Engineer: The binder covers a patch of helices, strands and loops on a bacterial MaoC-like domain-containing protein.

Target: MAIITEDTPIGYALPQVSRKLDLGLNQIKTNDGQLDTIHTDAEAAAREGLSKPIAIGSRIFGVIPRMMMLCFDEGWIVGGRGSVVTRRPASVDDLITAKGYVKSKTIESDDKIRVECEVWVETDTGVKVMVGQCSGLVSRVAKTGSD

Starting binder: KRFSVEVDGKRLDVEVDMSDGEVTATVEYDGKTYSASIPADDDEEDMENYQEALGALVEKLQKTNHIDVEWEIQ

Structure prediction before any mutation:
């Protein structure tokens, strides 16, 4: 069941979703050849001035859709939209948390409202590593005139 | 699994496939093929894995081309 409904007020704080980042699943391959070992190799991380490997962006990103699925359920899985950017890296062993709030509501159709949310991901030290906006659909109580 | 992304007012189709424990997202942009592959998380549902691979591809597009990308779940 979706947490966000037609009646959820603007400013409503979204349910938080957390993830502990680790080296498991911290590998990424691209066919453009642009990725390096900064995610899996302490020496590569040290060469970039880091004390430990950084998490791949997908593991940071994933907490946002998870939060959105709690908020909108079917209204995210069909028709959900997002736009986010990475601001800072997060390291292996960081605890990250997706957070957000309801920013606005717009009637999208006779039976659907699009609910826009401000969203971000922060570490347990308060560093925002990813920021953006996501939206999902909720059912609208529309006046169903006689057909 | 398919997503769409919007870049510079153009909609592009993203294909996301899972095979052999990897999840790969692929898109054609500006005459080039971009892809990102990540390991599948066996403790996650397929839709979560697809979305994480999409996130990797979106980040690649944004950083390589200095653009903002909006995605939509089909």
């Amino acid at each position: 069941m979706a947490i966000i409904t037609e009646d959820t007020p603007i400013g409503y704080a979204l349910p938080q979703v957390s993830r502990k980042l680790d080296l498991g699943l911290n590998q990424i391959k691209t066919n453009d050849g642009q990725l390096d070992t900064i995610h899996t190799d302490a020496e590569a991380a040290a060469r970039e001035g880091l004390s430990k490997p950084i998490a791949i962006g997908s593991r940071i990103f994933g907490v946002i859709p998870r939060m959105m699925m709690l908020c909108f359920d079917e209204g995210w899985i069909v028709g959900g939209r997002g736009s986010v950017v990475t601001r800072r890296p997060a390291s292996v062993d960081d605890l990250i948390t997706a957070k957000g709030y309801v920013k606005s509501k717009t009637i999208e159709s006779d039976d659907k409202i699009r609910v826009e949310c401000e969203v971000w991901v922060e570490t347990d030290t308060g560093v925002k590593v990813m920021v953006g906006q996501c939206s999902g659909l909720v059912s609208r109580v529309a006046k169903t005139g006689s057909d | 699994k398919r997503f769409s992304v919007e870049v510079d007012g153009k909609r592009l189709d993203v294909e996301v496939d899972m095979s052999d424990g990897e999840v790969t997202a692929t898109v054609e942009y500006d005459g080039k093929t971009y892809s990102a592959s990540i390991p599948a998380d066996d403790d996650e549902e397929d839709m979560e894995n697809y979305q994480e691979a999409l996130g990797a591809l979106v980040e690649k597009l944004q950083k390589t081309n200095h653009i903002d990308v909006e995605w939509e779940i089909q």

What meets what?

Analyst: The binder's fourth strand runs along the target's K29 loop, its helix faces the target's R19, R59 and R66, and its last strand pairs with the target's G79 to S83. All structures and binding outcomes here are computer predictions, not measurements.

Engineer: Does E48R+E52R improve predicted recognition of the target?

Analyst: No, it worsens greatly. The binder's E48 forms a salt bridge with the target's R66, and E52 with R19 and R59. The variant has no reliable placement, probably because like charges repel.

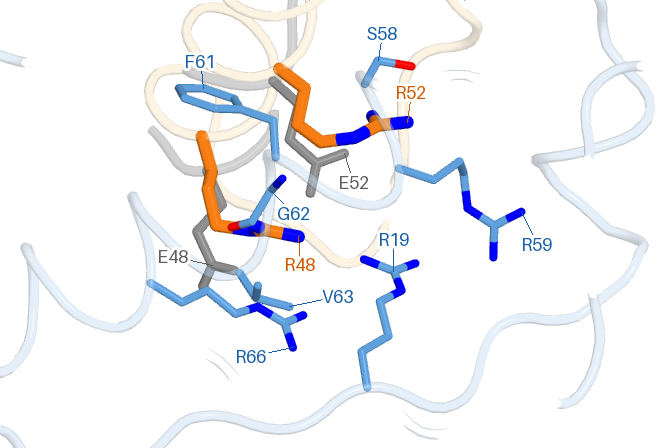
E48R and E52R near the target's R19, R59 and R66, with old side chains gray, new ones orange and target residues blue. Each close-up shows one of several predicted models, with close polar atoms joined by dashes; the discussion ignores those that don't recur across predictions.

Engineer: Is A40W+W71T expected to enhance or reduce affinity?

Analyst: To reduce it sharply. The binder's W71 nestles against the target's F61, W76 and V84, while loop residue A40 only grazes the target's L25. No convincing complex emerges. Losing the ring or crowding the loop could be responsible.

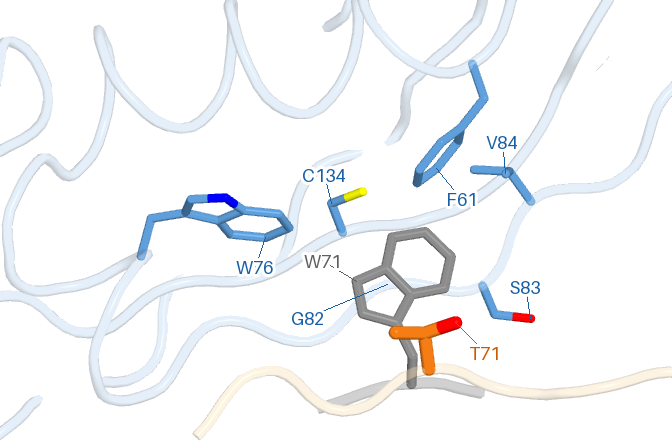
W71T beside the target's F61, W76 and V84.

Engineer: Real talk, is E70I+I73V good or bad news for predicted binding?

Analyst: Good news: it rises, making this the best design so far. The binder's V73 keeps isoleucine's backbone hydrogen bonds and contact with the target's W76 and I77, and also rests against G80. I70 touches the target's S83 less than glutamate does. Both new residues suit strands, but the credit can't be divided.

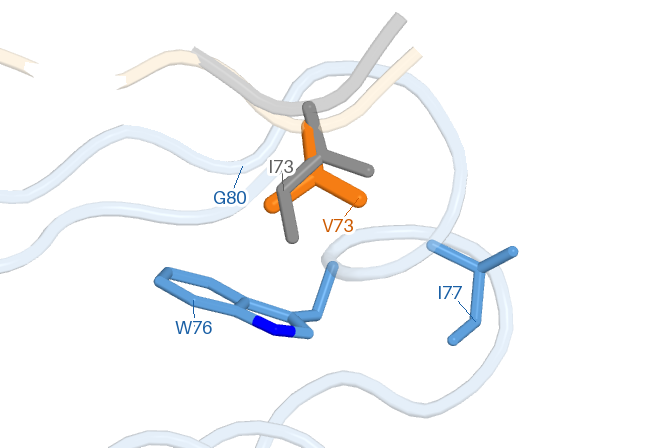
I73V beside the target's W76, I77 and G80.

Engineer: Does E44V+I70V push predicted affinity up or down?

Analyst: Down. The binder's loop gives up E44's salt bridges to the target's R19, R59 and R66. Position 70 makes only light contact either way, so the missing charge is the likelier cause.

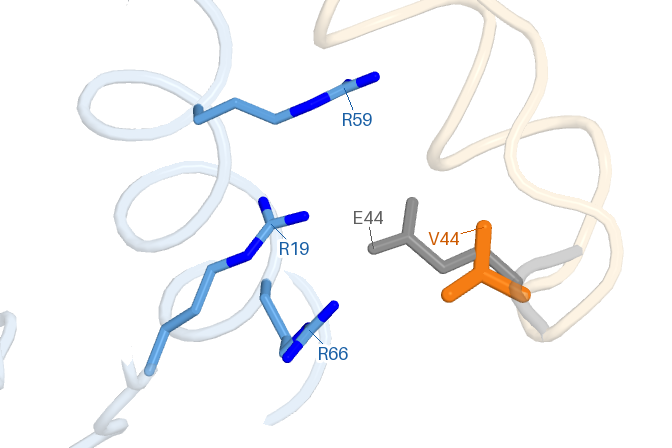
E44V near the target's R19, R59 and R66.

Engineer: Determine whether modelled binding rises after S37M+E72N.

Analyst: No, it falls steeply. The binder's M37 keeps its backbone bond to the target's K29 and adds side-chain contact, but N72 loses the salt bridge to the target's R81. The binder's I38 and P39 also lose packing, so the damage may be spread out.

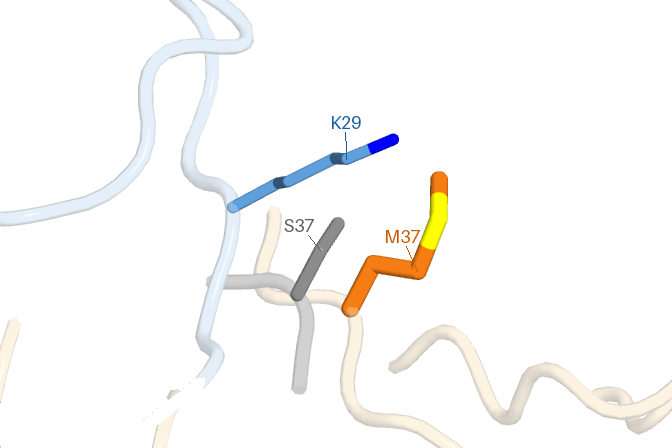
S37M beside the target's K29.

Engineer: Your verdict on E52Y+Q74I: a predicted help, hindrance or neither?

Analyst: A major hindrance. The binder's Y52 offers hydrogen bonds to the target's R19 and R66 in place of salt bridges to R19 and R59, apparently a poor trade. Terminal position 74 stays peripheral.

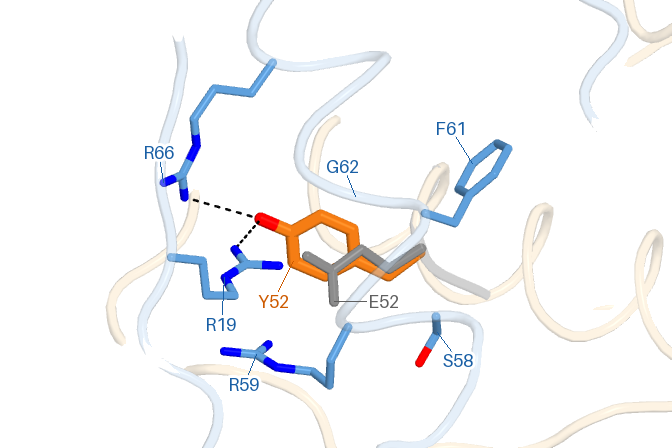
E52Y among the target's R19, R59 and R66.

Engineer: Does E52M+V73E improve computed recognition?

Analyst: No, it gets far worse. The binder's M52 lies against the target's R59 but cannot pair with its charge. E73 loses valine's packing and backbone bonds to the target's G79 and G80, perhaps because an acid suits the nonpolar surroundings poorly.

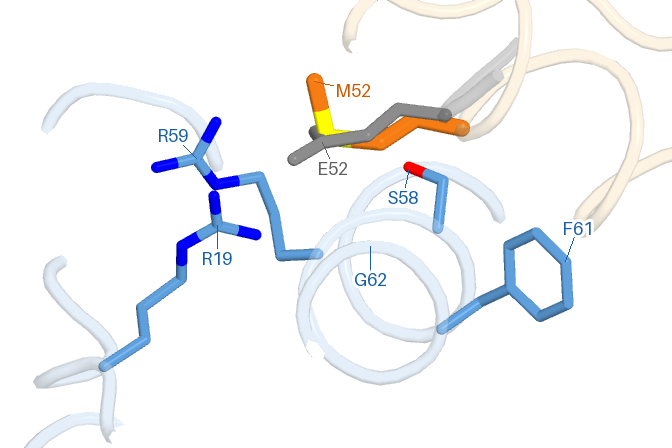
E52M near the target's R19, R59 and G62.

Engineer: Should we expect A36N+I38L to enhance or reduce affinity?

Analyst: Expect a large reduction. The binder's N36 gains contact with the target's I28, but L38 keeps only I28, losing isoleucine's reach to I56 and S58. The binder's nearby D41 also loses its salt bridge, suggesting this strand's fit is sensitive to shape.

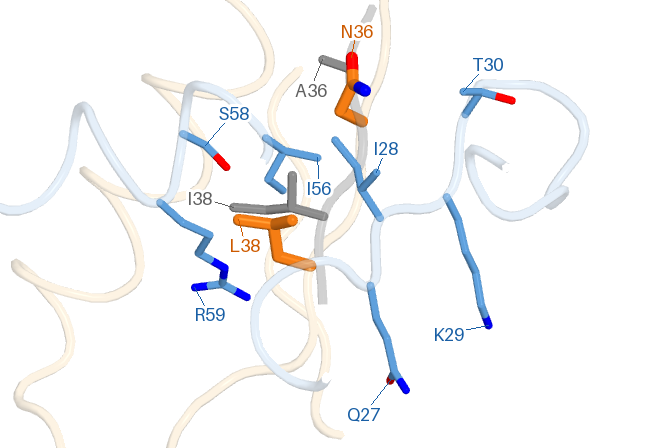
A36N and I38L near the target's I28, I56 and S58.

Engineer: Is D41G+Q74M good or bad news for modelled binding?

Analyst: Bad news: it suffers heavily. Glycine removes the binder's D41 contact with the target's L25 and its salt bridge to R59, and may loosen the loop. Position 74 still only skims the target.

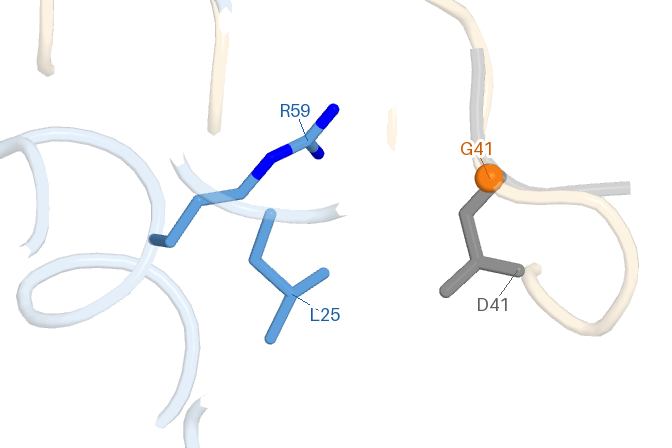
D41G near the target's L25 and R59.

Engineer: Which way does D41A+E52N push predicted affinity?

Analyst: Down. Both binder positions lose their salt bridges to the target's R59, and 52 loses R19 too. Even polar asparagine makes just glancing contact, suggesting that charge matters here.

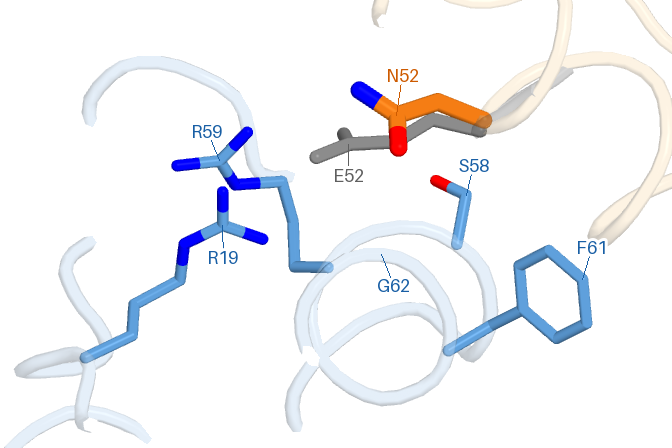
E52N near the target's R19, S58 and R59.

Engineer: Determine whether computed binding rises after D68R+W71F.

Analyst: Yes, it rises, and this becomes the best design so far. Where aspartate hardly reaches, the binder's R68 hydrogen-bonds to the target's S83 and lies against V85. F71 covers less than tryptophan but retains the target's F61 and W76 and the backbone pairing with G82. Either edit could contribute.

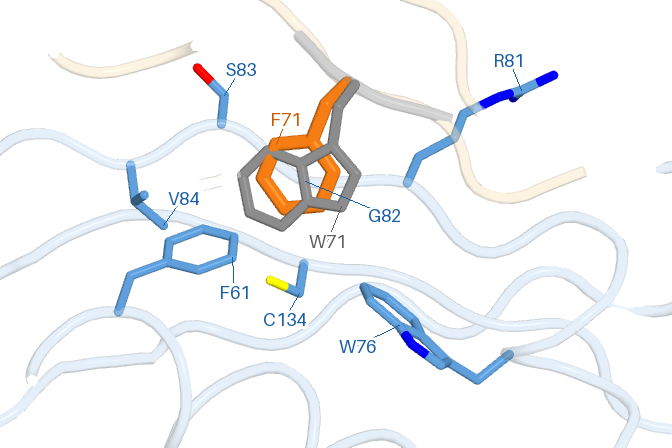
W71F beside the target's F61, W76 and G82.

Engineer: Is I38S+E52M predicted to help, hinder or neither?

Analyst: To hinder, severely. The binder's S38 swaps nonpolar contact with the target's I28 for a hydrogen bond to S58, while M52 forfeits the salt bridges to the target's R19 and R59. The binder also shifts position.

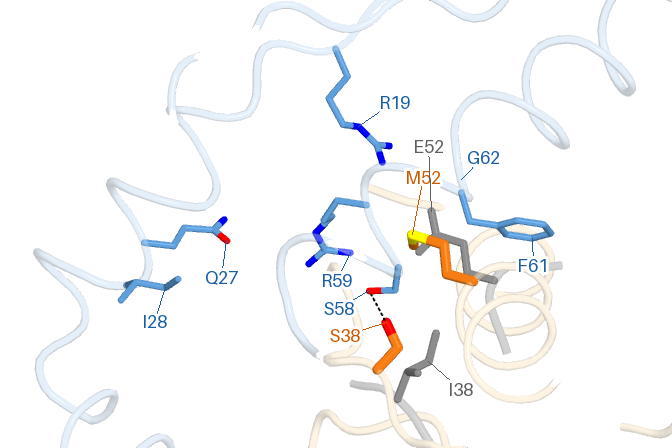
I38S and E52M near the target's R19, I28, S58 and R59.

Engineer: Does E48D+R68K improve predicted recognition?

Analyst: No, it worsens. The binder's D48 still pairs with the target's R66. K68 keeps contact with the target's V85 but loses the hydrogen bonds to S83, suggesting that positive charge alone cannot replace arginine's forked tip.

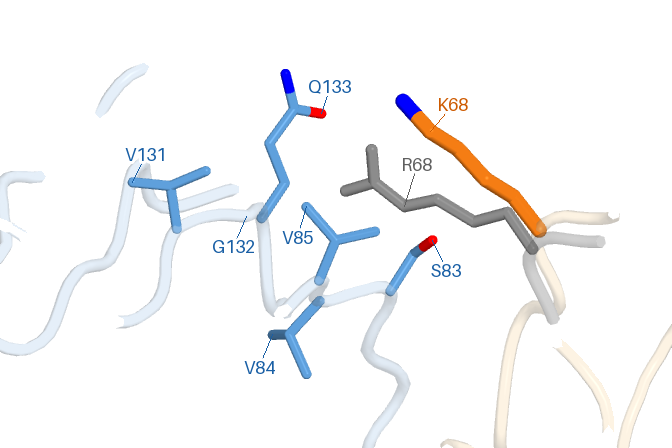
R68K near the target's S83 and V85.

Engineer: Is K1R+I70G expected to be affinity-enhancing or affinity-reducing?

Analyst: Reducing, though the contacts explain little. The binder's first residue loses a faint touch on the target's I77, and position 70 still brushes the target's G82 and S83. Glycine may make the pairing strand floppier.

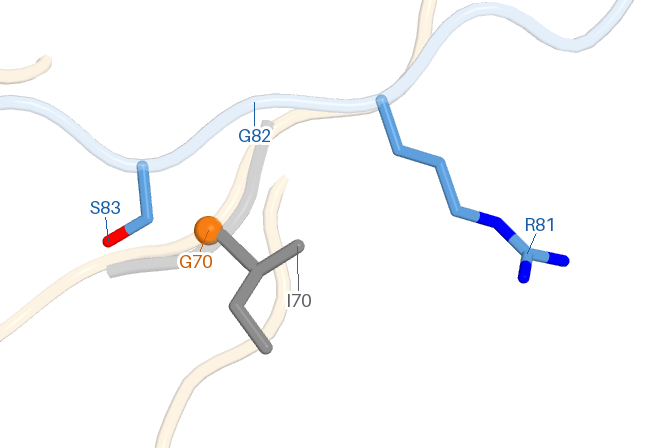
I70G beside the target's R81, G82 and S83.

Engineer: Real talk, is E22K+K60M good or bad news for predicted binding?

Analyst: Bad news: it suffers. The binder loses E22's salt bridge to the target's K29 and K60's hydrogen bond to the target's N31. Neither replacement finds a lasting partner, and K22 may repel that lysine.

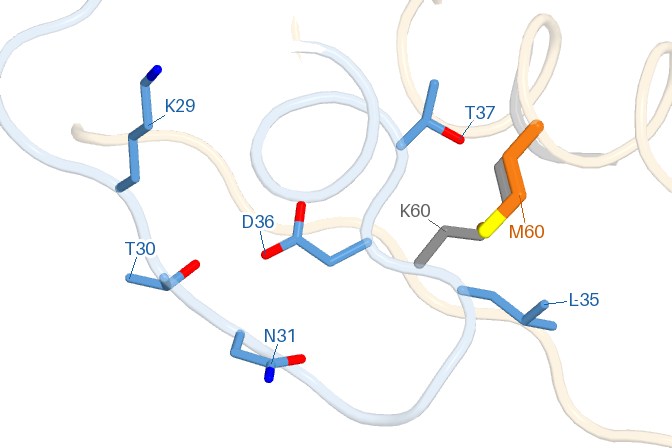
K60M near the target's K29, T30 and N31.

Engineer: In your view, does A56V+I70F push modelled affinity up or down?

Analyst: Far down. Both binder residues gain contact, V56 with the target's I28 and F70 with R81, but the binder moves and its R68 and V69 lose hydrogen bonds to the target's S83. The added bulk may not fit.

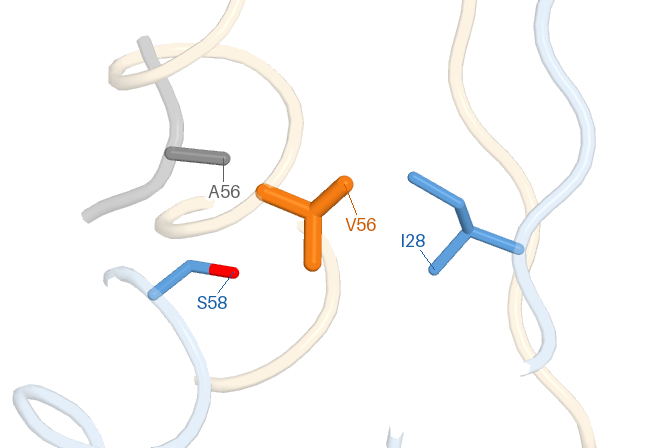
A56V near the target's I28 and S58.

Engineer: Determine whether predicted binding rises after S37T+E72Y.

Analyst: No, it stays about flat, so the edits aren't kept. The binder's T37 preserves the backbone bond to the target's K29, and Y72 still lies against the target's R81, without a salt bridge. Extra packing by the binder's I38 and P39 may compensate.

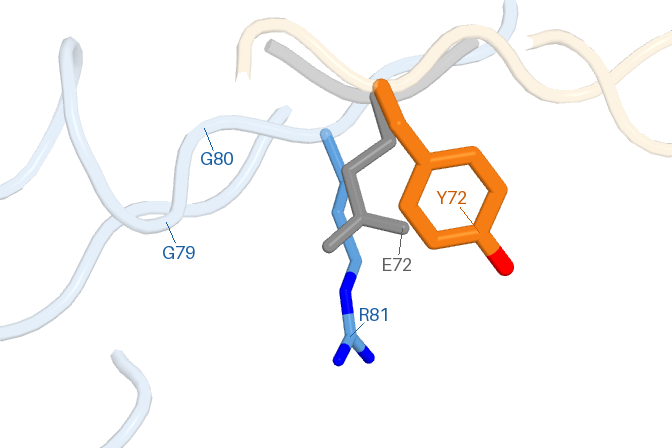
E72Y beside the target's G79, G80 and R81.

Engineer: What is the computed verdict on R68D+V73I: help, hindrance or neither?

Analyst: A hindrance. The binder's I73 matches valine's contacts, whereas D68 lets go of the target's S83 and V85. That points toward the arginine, without isolating it.

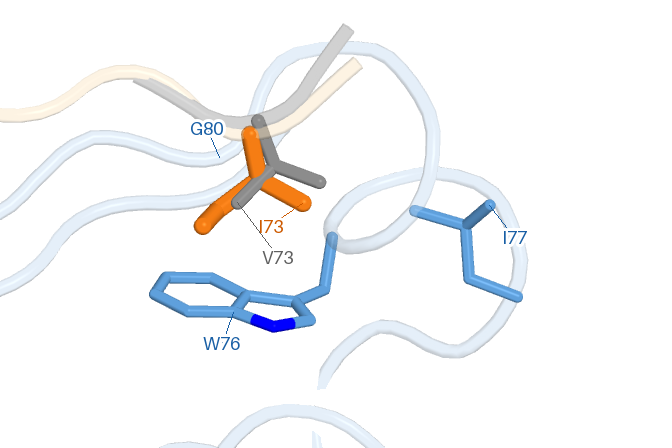
V73I beside the target's W76, I77 and G80.

Engineer: Does G55M+Q62K improve modelled recognition?

Analyst: No, it worsens greatly. The binder's M55 presses against the target's S58 and F61, K62 loses glutamine's hydrogen bond to the target's V84 backbone, and the binder shifts, detaching its R68. Methionine may wedge the helix away.

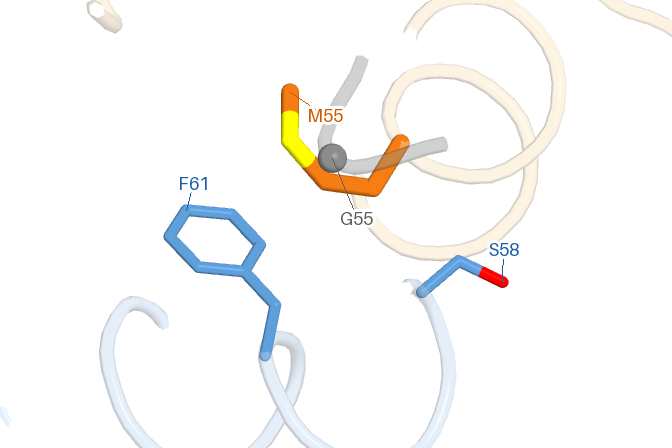
G55M near the target's S58 and F61.

Engineer: Which design comes out best overall?

Analyst: The one carrying D68R+E70I+W71F+I73V, with a confidently modelled interface and far better predicted binding than the start.

Final binder: KRFSVEVDGKRLDVEVDMSDGEVTATVEYDGKTYSASIPADDDEEDMENYQEALGALVEKLQKTNHIRVIFEVQ

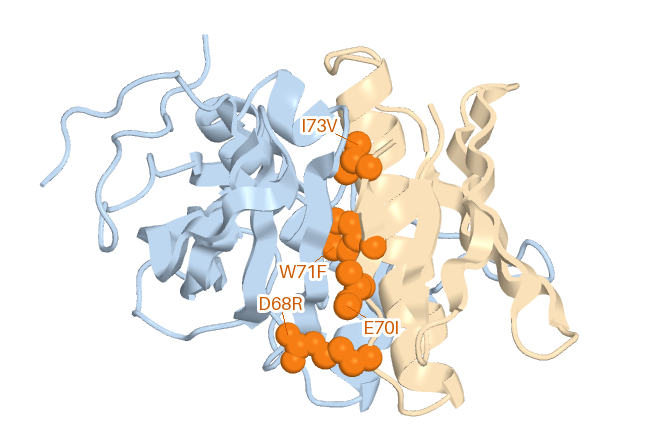
The whole final complex, with the target pale blue, the binder pale orange and side chains that differ from the start as orange spheres.

Engineer: What does this target want from a binder?

Analyst: Edits come in pairs, so single-position lessons are inferences. The predictions favor acids at binder positions 44, 48 and especially 52, facing the target's R19, R59 and R66. They also favor a last strand paired with the target's G79 to S83, carrying arginine at 68, isoleucine at 70, an aromatic ring at 71 and a branched nonpolar residue at 73. Position 72 seems to accept glutamate or tyrosine against the target's R81.

Elsewhere on the binder, they favor keeping E22, I38, D41, K60 and Q62, along with position 37's backbone bond to the target's K29. They disfavor neutralizing or reversing the acids that face the arginine cluster, glycine at 41 or 70, and extra bulk at 55 or 56, where new contacts come with a displaced binder.